The target is stage III sporulation protein D from Clostridia.

Target sequence: MDIRDRVLECAEYILRTGATVRGCAERFGVSKTTVHKDMRRRLPVIDRDMARRVGKVLEKNLEERHIRGGMATRRKYRGKEDESGPHE

Starting antibody Fv, numbered sequentially along each chain: VH: QVQLVQSGAEVKKPGASVKVSCKASGYNITLNRTNWMRQAPGQGLEWMGWISALLSRITYADKFQGRVTFTLDTSISTAYMELSRLRSDDTAVYYCARGPYEPGRDNFFLIWGQGTLVTVSS VL: DVVMTQSPLSLPVTLGQPASISCRSSQSLLRSNGVNALHWYLQKPGQSPQLLIYEVSNRASGVPDRFSGSGSGTDFTLKISRVEAEDVGVYYCMQQAFSHKTFGQGTKLEIK

Modelled complex:
């Protein structure tokens, strides 16, 4: 996969799901440092507006990291996903 | 029920343009890429590109760059593909498709429209 | 663009016999997460294509277990353990590893 495509796919994942840097790193099989570089340094070169939008999601995630708001899970955090997905 | 319903068959003359519609129901068209493919009679599938409202991005396959335009009208959940300066070898069935909601997998095409036959003849 | 080459292009099969279709890519389809972005579609006569196998070996919903996929990198195989009449159609491999998606030429499976 070319780096540009990875950057755009990670950005899409963050925008759709509100994923954290860690969540994106696990999803795409890269380090958190790589995701951070992709979003902070590479994405703005590719698409400045998308980088701004991703930055807002990541900033919100950091603010929410310090909130003890119950026992929300990754599944609940992704709660607006559609029904479509490959099924076995 | 998730569906993609395309506009009806069209007959065009060389040099004209065609605009195929693809109406999405059962999901939010802005959340997935809408891919376009075509298939000439008796031939294989050919990817033309995709459009995404979420990403504010469009990708065209090199072969179609400069002749194809993808647009969305999100108010009616409809994607459009317009192909200009038509030639007889543009005669094909044109398909729209989307992948699952899962990012990074939305370019394998899970849901397909029924296809739109465009015939270009002199 | 990545070139996808299928073999054979025409595949006549006796009902109940196995079938095998090869797909080769000009570049590796392996992504950094260890997943190969190679998918298989079936287009039955008169129908739109439908997803059969995604990411090499995962069957799409409703696809019978007689269909299986394998391979990695540049070499991939679709197998049907026992061909049935409803399996007739054209099989396509497709790569998603790069920004421009490409299909194989198609393999037409027919009952002889």
């Amino acid at each position: 996969m070319d780096i540009r495509d990875r950057v755009l796919e990670c950005a899409e994942y963050i925008l759709r799901t509100g994923a954290t840097v860690r969540g994106c790193a696990e999803r795409f099989g890269v380090s958190k440092t790589t995701v951070h570089k992709d979003m902070r340094r590479r994405l703005p070169v590719i698409d400045r507006d998308m980088a701004r939008r991703v930055g807002k999601v990541l900033e919100k995630n950091l603010e929410e990291r310090h909130i003890r708001g119950g026992m929300a899970t990754r599944r609940k955090y992704r709660g607006k996903e559609d029904e479509s997905g490959p099924h076995e | 029920q998730v569906q993609l319903v395309q506009s009806g068959a069209e007959v065009k003359k060389p040099g004209a343009s065609v605009k195929v519609s693809c109406k999405a129901s059962g999901y939010n068209i802005t959340l997935n890429r809408t891919n376009w493919m075509r298939q000439a009679p008796g031939q294989g599938l050919e990817w033309m590109g995709w459009i995404s409202a979420l990403l504010s991005r469009i990708t065209y396959a090199d072969k179609f760059q400069g002749r194809v335009t993808f647009t969305l009208d999100t108010s009616i959940s409809t994607a459009y593909m317009e192909l200009s300066r038509l030639r007889s070898d543009d005669t094909a069935v044109y398909y729209c498709a989307r992948g699952p909601y899962e990012p990074g997998r939305d370019n394998f095409f899970l849901i397909w429209g029924q296809g739109t036959l465009v015939t270009v003849s002199s | 663009d990545v070139v996808m080459t299928q073999s054979p292009l025409s595949l006549p099969v006796t009902l109940g016999q196995p079938a095998s279709i090869s797909c080769r890519s000009s570049q590796s389809l392996l992504r950094s997460n260890g997943v190969n972005a190679l998918h298989w579609y079936l287009q039955k006569p008169g129908q739109s294509p439908q997803l059969l196998i995604y990411e090499v070996s995962n069957r799409a919903s409703g696809v019978p277990d007689r269909f299986s996929g394998s391979g990695s990198g540049t070499d991939f195989t679709l197998k049907i353990s026992r061909v049935e009449a409803e399996d007739v159609g054209v099989y396509y491999c497709m790569q998603q590893a790069f920004s421009h998606k490409t299909f194989g030429q198609g393999t037409k499976l027919e009952i002889k």

All structures and outcomes here come from computer predictions of the complex, judged at its interface, and none is measured.

The first variant makes the change Asp106Ser in heavy CDR3. The starting design cannot be placed reliably on the target, so what the aspartate touches is unknown. Bearing this substitution, the binder is predicted to bind more strongly, and it becomes the running best. Ser106 has no consistent target partner, so its contacts don't explain the gain. Removing the charge may help indirectly, through the shape of the loop.

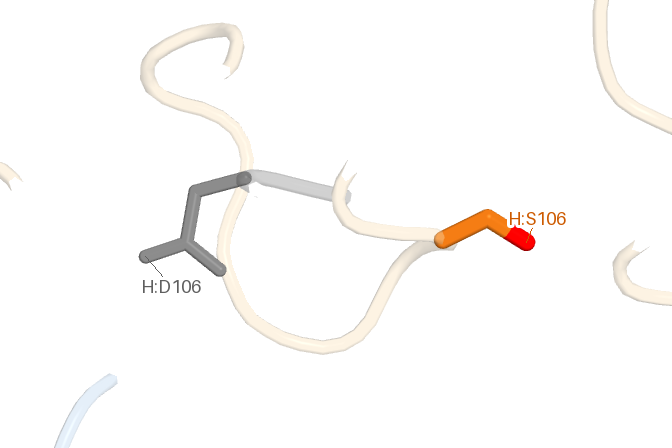
Heavy Asp106Ser, with the old binder laid onto the new pose, the old side chain gray and the new one orange; target residues, blue in close-ups, are too distant to appear. Only one of the repeated predictions is pictured each time, with dashes for its possible hydrogen bonds; some don't hold up in repeat predictions, and the text doesn't count them.

Next is Ser61Leu, in light CDR2, where the serine makes no lasting contact with the target. With Ser61Leu, the modelled grip is about the same, and the running best stands. The leucine finds no partner either, although the pose shifts and the backbone of heavy Leu31 loses its hydrogen bond to target Arg16.

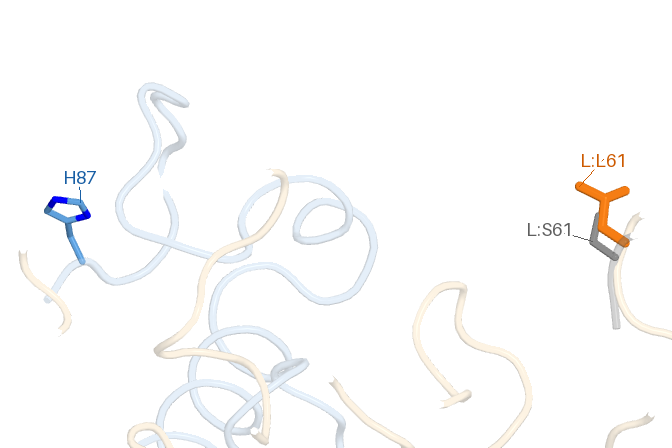
Light Ser61Leu, shown with target His87.

Gly99Lys replaces a heavy CDR3 glycine that does not engage the target. Introduced into this binder, it is a predicted setback for binding and is dropped. The complex no longer has a dependable pose. Possibly the base of the loop lacks room for a long, charged side chain.

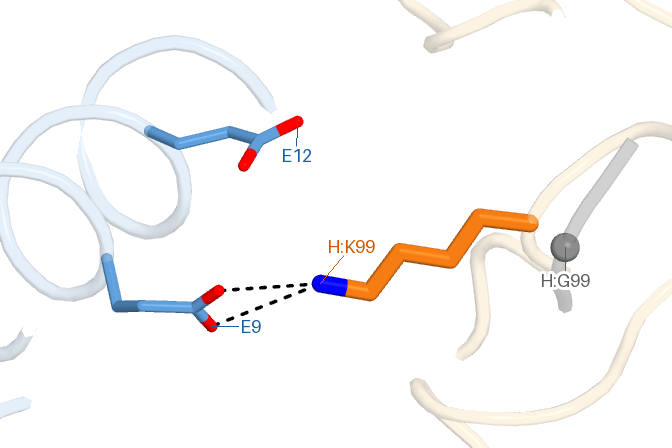
Heavy Gly99Lys, shown with target Glu9 and Glu12.

Leu54Tyr changes a heavy CDR2 leucine that rests against target Leu15 and Arg16 while its backbone hydrogen-bonds to target Arg53. In this variant, computed recognition of the target is far poorer than in the running best, so leucine stays. No trustworthy pose remains to inspect, but a rigid aromatic ring may be too large for this spot on the target helix.

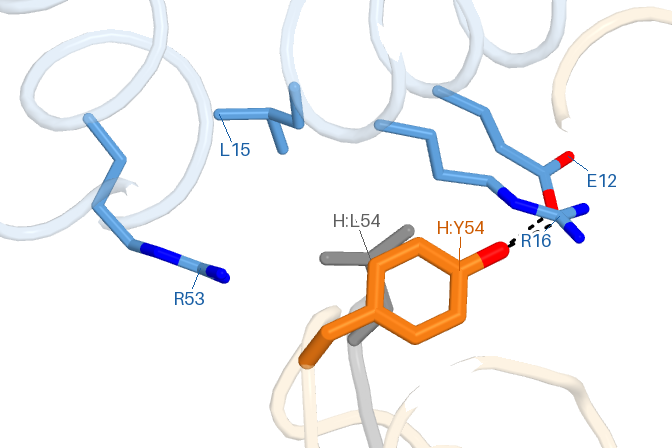
Heavy Leu54Tyr, shown with target Glu12, Leu15, Arg16 and Arg53.

In light CDR2, Arg59Tyr swaps out an arginine with no regular target contact. Bearing this substitution, the binder is expected to bind with much the same strength, and the change is not kept. The tyrosine only grazes target Pro86. As the pose shifts, heavy Leu31 and Tyr101 lose contacts with target Arg16, and heavy Glu102 loses its salt bridge to target Arg27. The contacts don't explain why this costs so little.

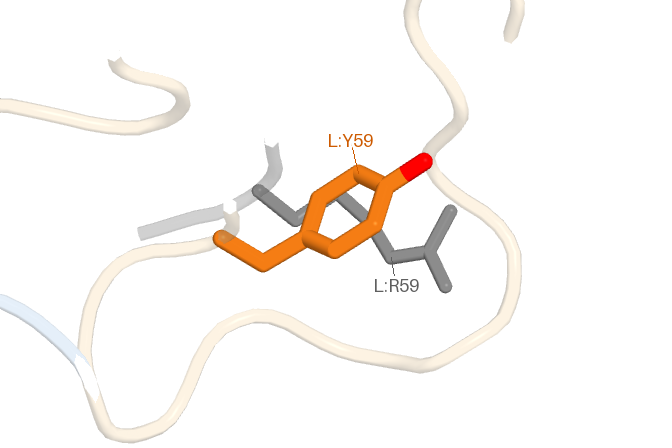
Light Arg59Tyr, with no target residue near enough to draw.

Pro100Arg alters a heavy CDR3 proline that has no steady hold on the target. With Pro100Arg, the binder is predicted to grip worse, so proline is retained. Its placement on the target becomes uncertain. Proline restricts the backbone, and it may be holding the loop in a useful shape.

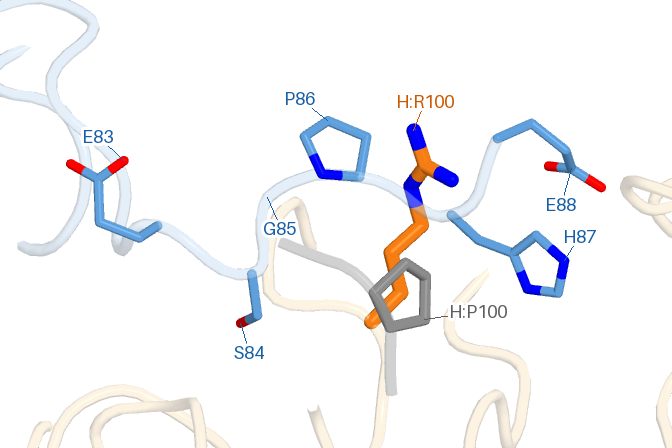
Heavy Pro100Arg, shown with the target stretch from Glu83 to Glu88.

Arg57Tyr is in heavy CDR2. The arginine lies against target Leu8 and Met50 and forms a salt bridge with target Asp47, while sitting near the like charge of target Arg4. Introduced into this binder, Arg57Tyr is a large predicted improvement and gives the new running best.

The tyrosine hydrogen-bonds to target Arg4 and nestles among target Leu8, Ile46, Asp47 and Met50. The pose shifts, bringing heavy Trp50 onto target Leu8 and heavy Leu55 onto target Ala11, with that leucine's backbone now bonding to target Arg53. Meanwhile heavy Tyr101 stops packing against target Arg16, and heavy Glu102 and Pro103 let go of target Arg27. Relieving the repulsion and covering a largely hydrophobic patch with a ring probably outweigh those losses.

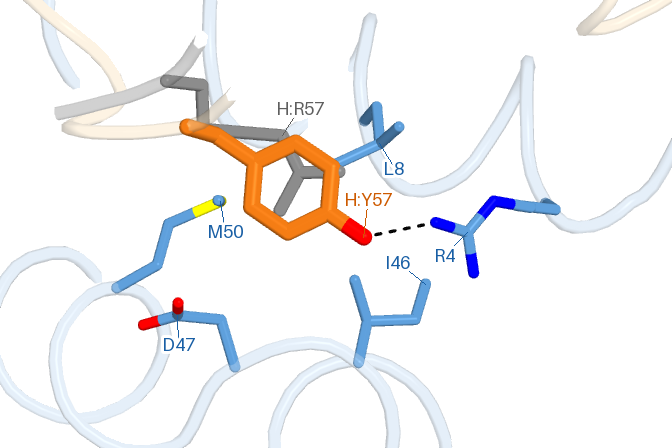
Heavy Arg57Tyr, shown with target Arg4, Leu8, Ile46, Asp47 and Met50.

The next variant combines Asn32Pro in heavy CDR1, Ser56Asn in heavy CDR2 and Ala97Gly in light CDR3. The old residues only brush the target: the asparagine at its Arg16, the serine at its Asp47 and Arg53, and the alanine at its Asp2 and Asp5. In this variant, predicted recognition improves over the running best, and all three changes carry forward.

Heavy Pro32 and Asn56 stay as peripheral as their predecessors, but light Gly97 makes backbone-to-backbone hydrogen bonds with target Met1 and Asp2. Heavy Leu31 also settles against target Arg16, and light Asn33 bonds to the backbone of target Arg27. Losing the methyl group may let light CDR3 approach the target's N-terminus, though no single change can be given the credit.

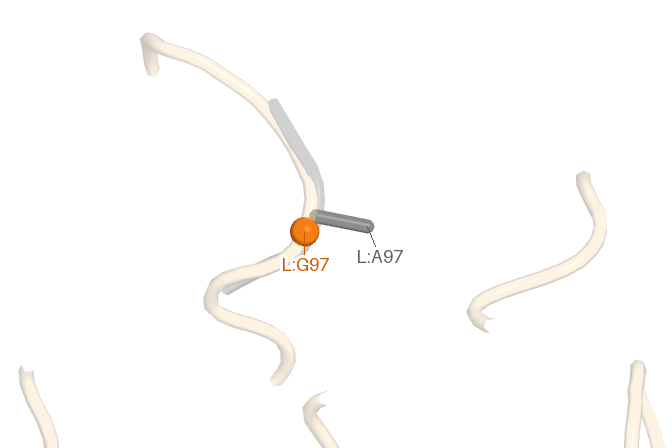
Light Ala97Gly, with no target residue near enough to draw.

Asn33Ser is in light CDR1. Besides its bond to the target Arg27 backbone, the asparagine leans on target Phe28 and shares a backbone hydrogen bond with it. Bearing this substitution, the binder has essentially unchanged predicted strength, and the running best stands. Serine keeps the Phe28 contacts but loses the Arg27 bond, and light Gln96 loses its hydrogen bond to target Glu9. The lost bonds appear to be dispensable.

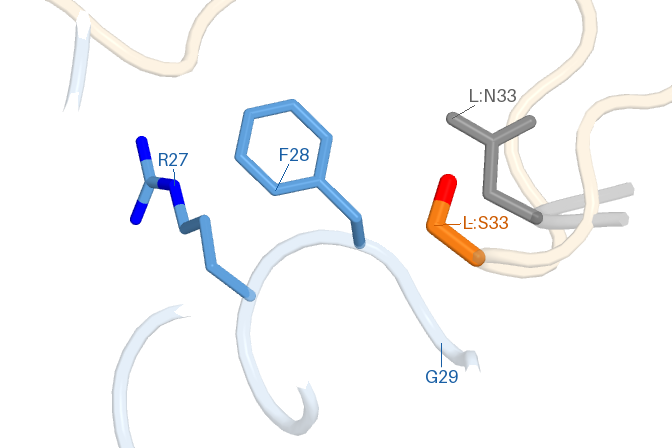
Light Asn33Ser, shown with target Arg27, Phe28 and Gly29.

Heavy Tyr57Gln replaces the ring that bonds to target Arg4 and covers target Leu8, Ile46, Asp47 and Met50. With Tyr57Gln, the binder grips worse in the model, so tyrosine stays. Glutamine hydrogen-bonds to target Arg4 and Asp47 and still touches Met50, but gives up Leu8 and Ile46. Heavy Asn56 gains a bond to target Asp47, while heavy Leu55 loses its bond to target Arg53 and light Phe98 comes off target Asp2. Extra hydrogen bonds apparently cannot replace the ring's hydrophobic packing.

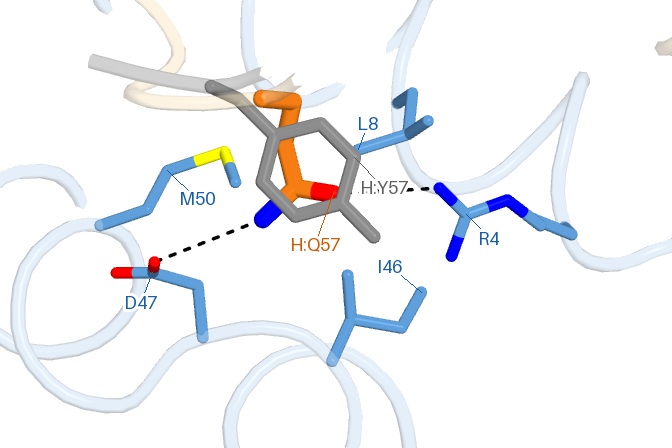
Heavy Tyr57Gln, shown with target Arg4, Leu8, Ile46, Asp47 and Met50.

Heavy Leu55Gln, light Arg31Ile and light Phe98Lys come together. The leucine, in CDR2, sits against target Ala11, Glu12 and Met50, with its backbone bonded to target Arg53. The arginine, in CDR1, touches target Met1 and forms salt bridges with target Asp5 and Glu9. The phenylalanine, in CDR3, rests on target Asp2. Introduced into this binder, the set is a large predicted setback and is discarded. No reliable pose emerges. Lost packing and lost charge pairing are both plausible causes, but their shares cannot be separated.

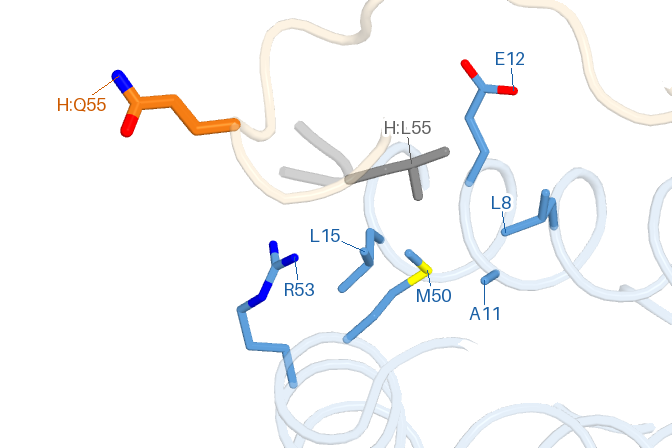
Heavy Leu55Gln, laid onto the earlier design's pose, with target Leu8, Ala11, Glu12, Leu15, Met50 and Arg53.

Arg33Tyr replaces the heavy CDR1 arginine that forms a salt bridge with target Glu12. In this variant, predicted recognition is far poorer than in the running best, so arginine is kept. The model cannot settle on a binding arrangement. A neutral ring cannot balance the glutamate's charge, which likely matters on this acidic helix face.

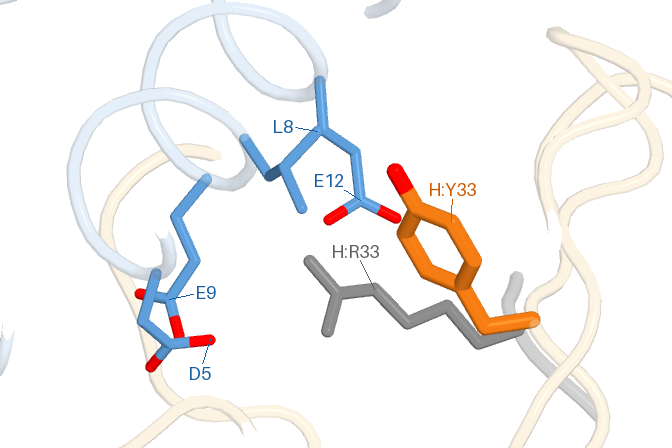
Heavy Arg33Tyr, laid onto the earlier design's pose, with target Asp5, Leu8, Glu9 and Glu12.

Heavy Leu55Val changes only the leucine lying against target Ala11, Glu12 and Met50. Bearing this substitution, the binder is predicted to bind far less strongly, and the change is dropped. The pose is too uncertain to assign contacts. Valine is still hydrophobic, but it is shorter and branches nearer the backbone, which suggests that reach and shape matter here.

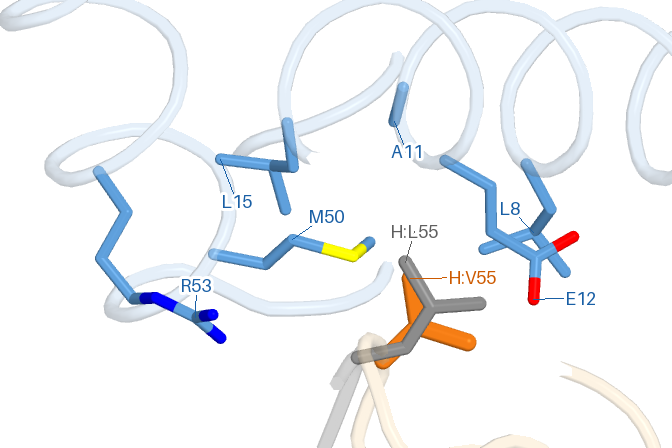
Heavy Leu55Val, shown with target Leu8, Ala11, Glu12, Leu15, Met50 and Arg53.

Another variant joins Gly104Glu in heavy CDR3 with light Asn33Ser and Lys101Ser in light CDR3. The glycine backbone bonds to target Arg27, the asparagine contacts target Arg27 and Phe28, and the lysine forms a salt bridge with target Asp5. With these changes, the computed grip is far worse, and none is kept.

Heavy Glu104 preserves the backbone bond and light Ser33 still holds target Phe28, but light Ser101 has no partner. Heavy Leu31, Trp50 and Leu54 lose packing against target Arg16, Leu8 and Glu12, respectively. New contacts from heavy Pro100 to target Arg16, and from light Phe98 to target Asp5 and Leu8, evidently do not compensate. Since Asn33Ser alone is neutral, suspicion falls on the lost salt bridge, the added glutamate or the combination.

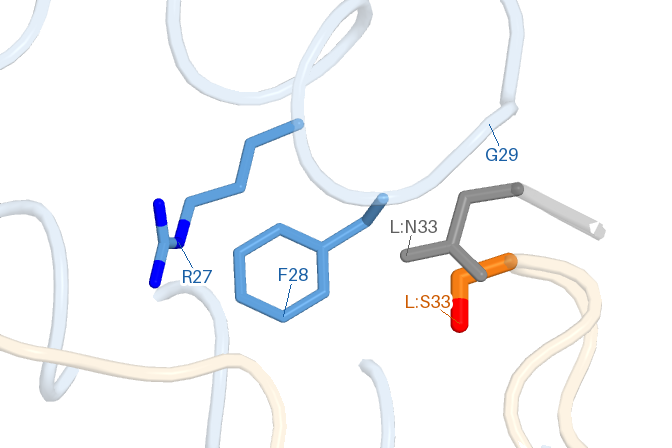
Light Asn33Ser within the combined variant, shown with target Arg27, Phe28 and Gly29.

Ser32Arg changes a light CDR1 serine that hydrogen-bonds to the backbone of target Phe28. Introduced into this binder, it is predicted to be neutral, and serine stays. The arginine lies against target Gly29 but also approaches the positive charge of target Arg6, so the new packing may simply offset the repulsion and the lost bond.

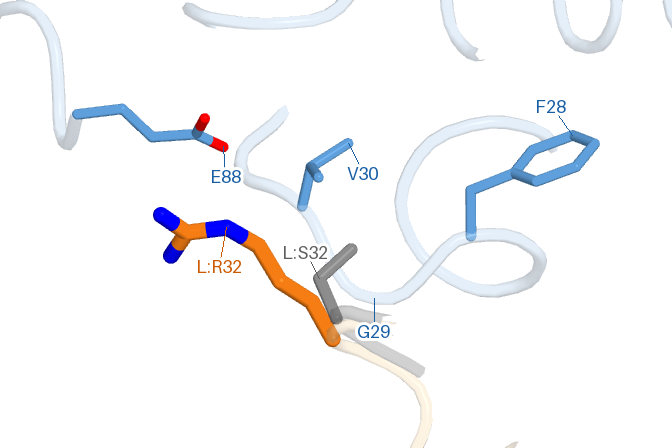
Light Ser32Arg, shown with target Phe28, Gly29, Val30 and Glu88.

The best design overall carries heavy Asn32Pro, Ser56Asn, Arg57Tyr and Asp106Ser, plus light Ala97Gly. It is predicted to bind far better than the start, with a confidently modelled interface.

Its sequence: VH: QVQLVQSGAEVKKPGASVKVSCKASGYNITLPRTNWMRQAPGQGLEWMGWISALLNYITYADKFQGRVTFTLDTSISTAYMELSRLRSDDTAVYYCARGPYEPGRSNFFLIWGQGTLVTVSS VL: DVVMTQSPLSLPVTLGQPASISCRSSQSLLRSNGVNALHWYLQKPGQSPQLLIYEVSNRASGVPDRFSGSGSGTDFTLKISRVEAEDVGVYYCMQQGFSHKTFGQGTKLEIK

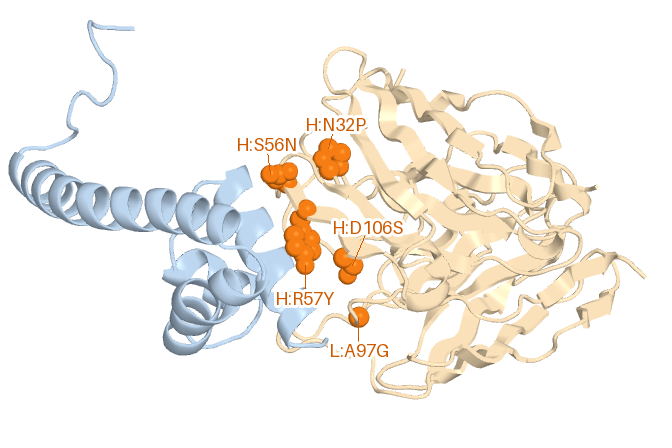
The final complex, with the target pale blue, the binder pale orange and the side chains that differ from the start as orange spheres.

Against this target, the predictions favor a heavy CDR2 that fits closely over target Leu8, Ala11, Leu15, Ile46 and Met50. That means leucines at heavy 54 and 55, and at heavy 57 a tyrosine, which can both pack and hydrogen-bond. They also favor positive side chains facing the target's acidic residues. The clearest case is heavy Arg33 opposite target Glu12, while support for light Arg31 and Lys101, around target Asp5 and Glu9, comes only from combined changes. Glycine at light 97 appears to suit the target's N-terminus, with the same caveat.

In heavy CDR3, the predictions prefer serine to aspartate at 106 and disfavor long, basic replacements for Gly99 and Pro100, even though these positions make no steady target contact in the best design. They also argue against tyrosine at heavy 33 or 54, valine at heavy 55, and arginine or glutamine at heavy 57. Light 32, 33, 59 and 61 tolerate the changes tried but show no predicted gain from them.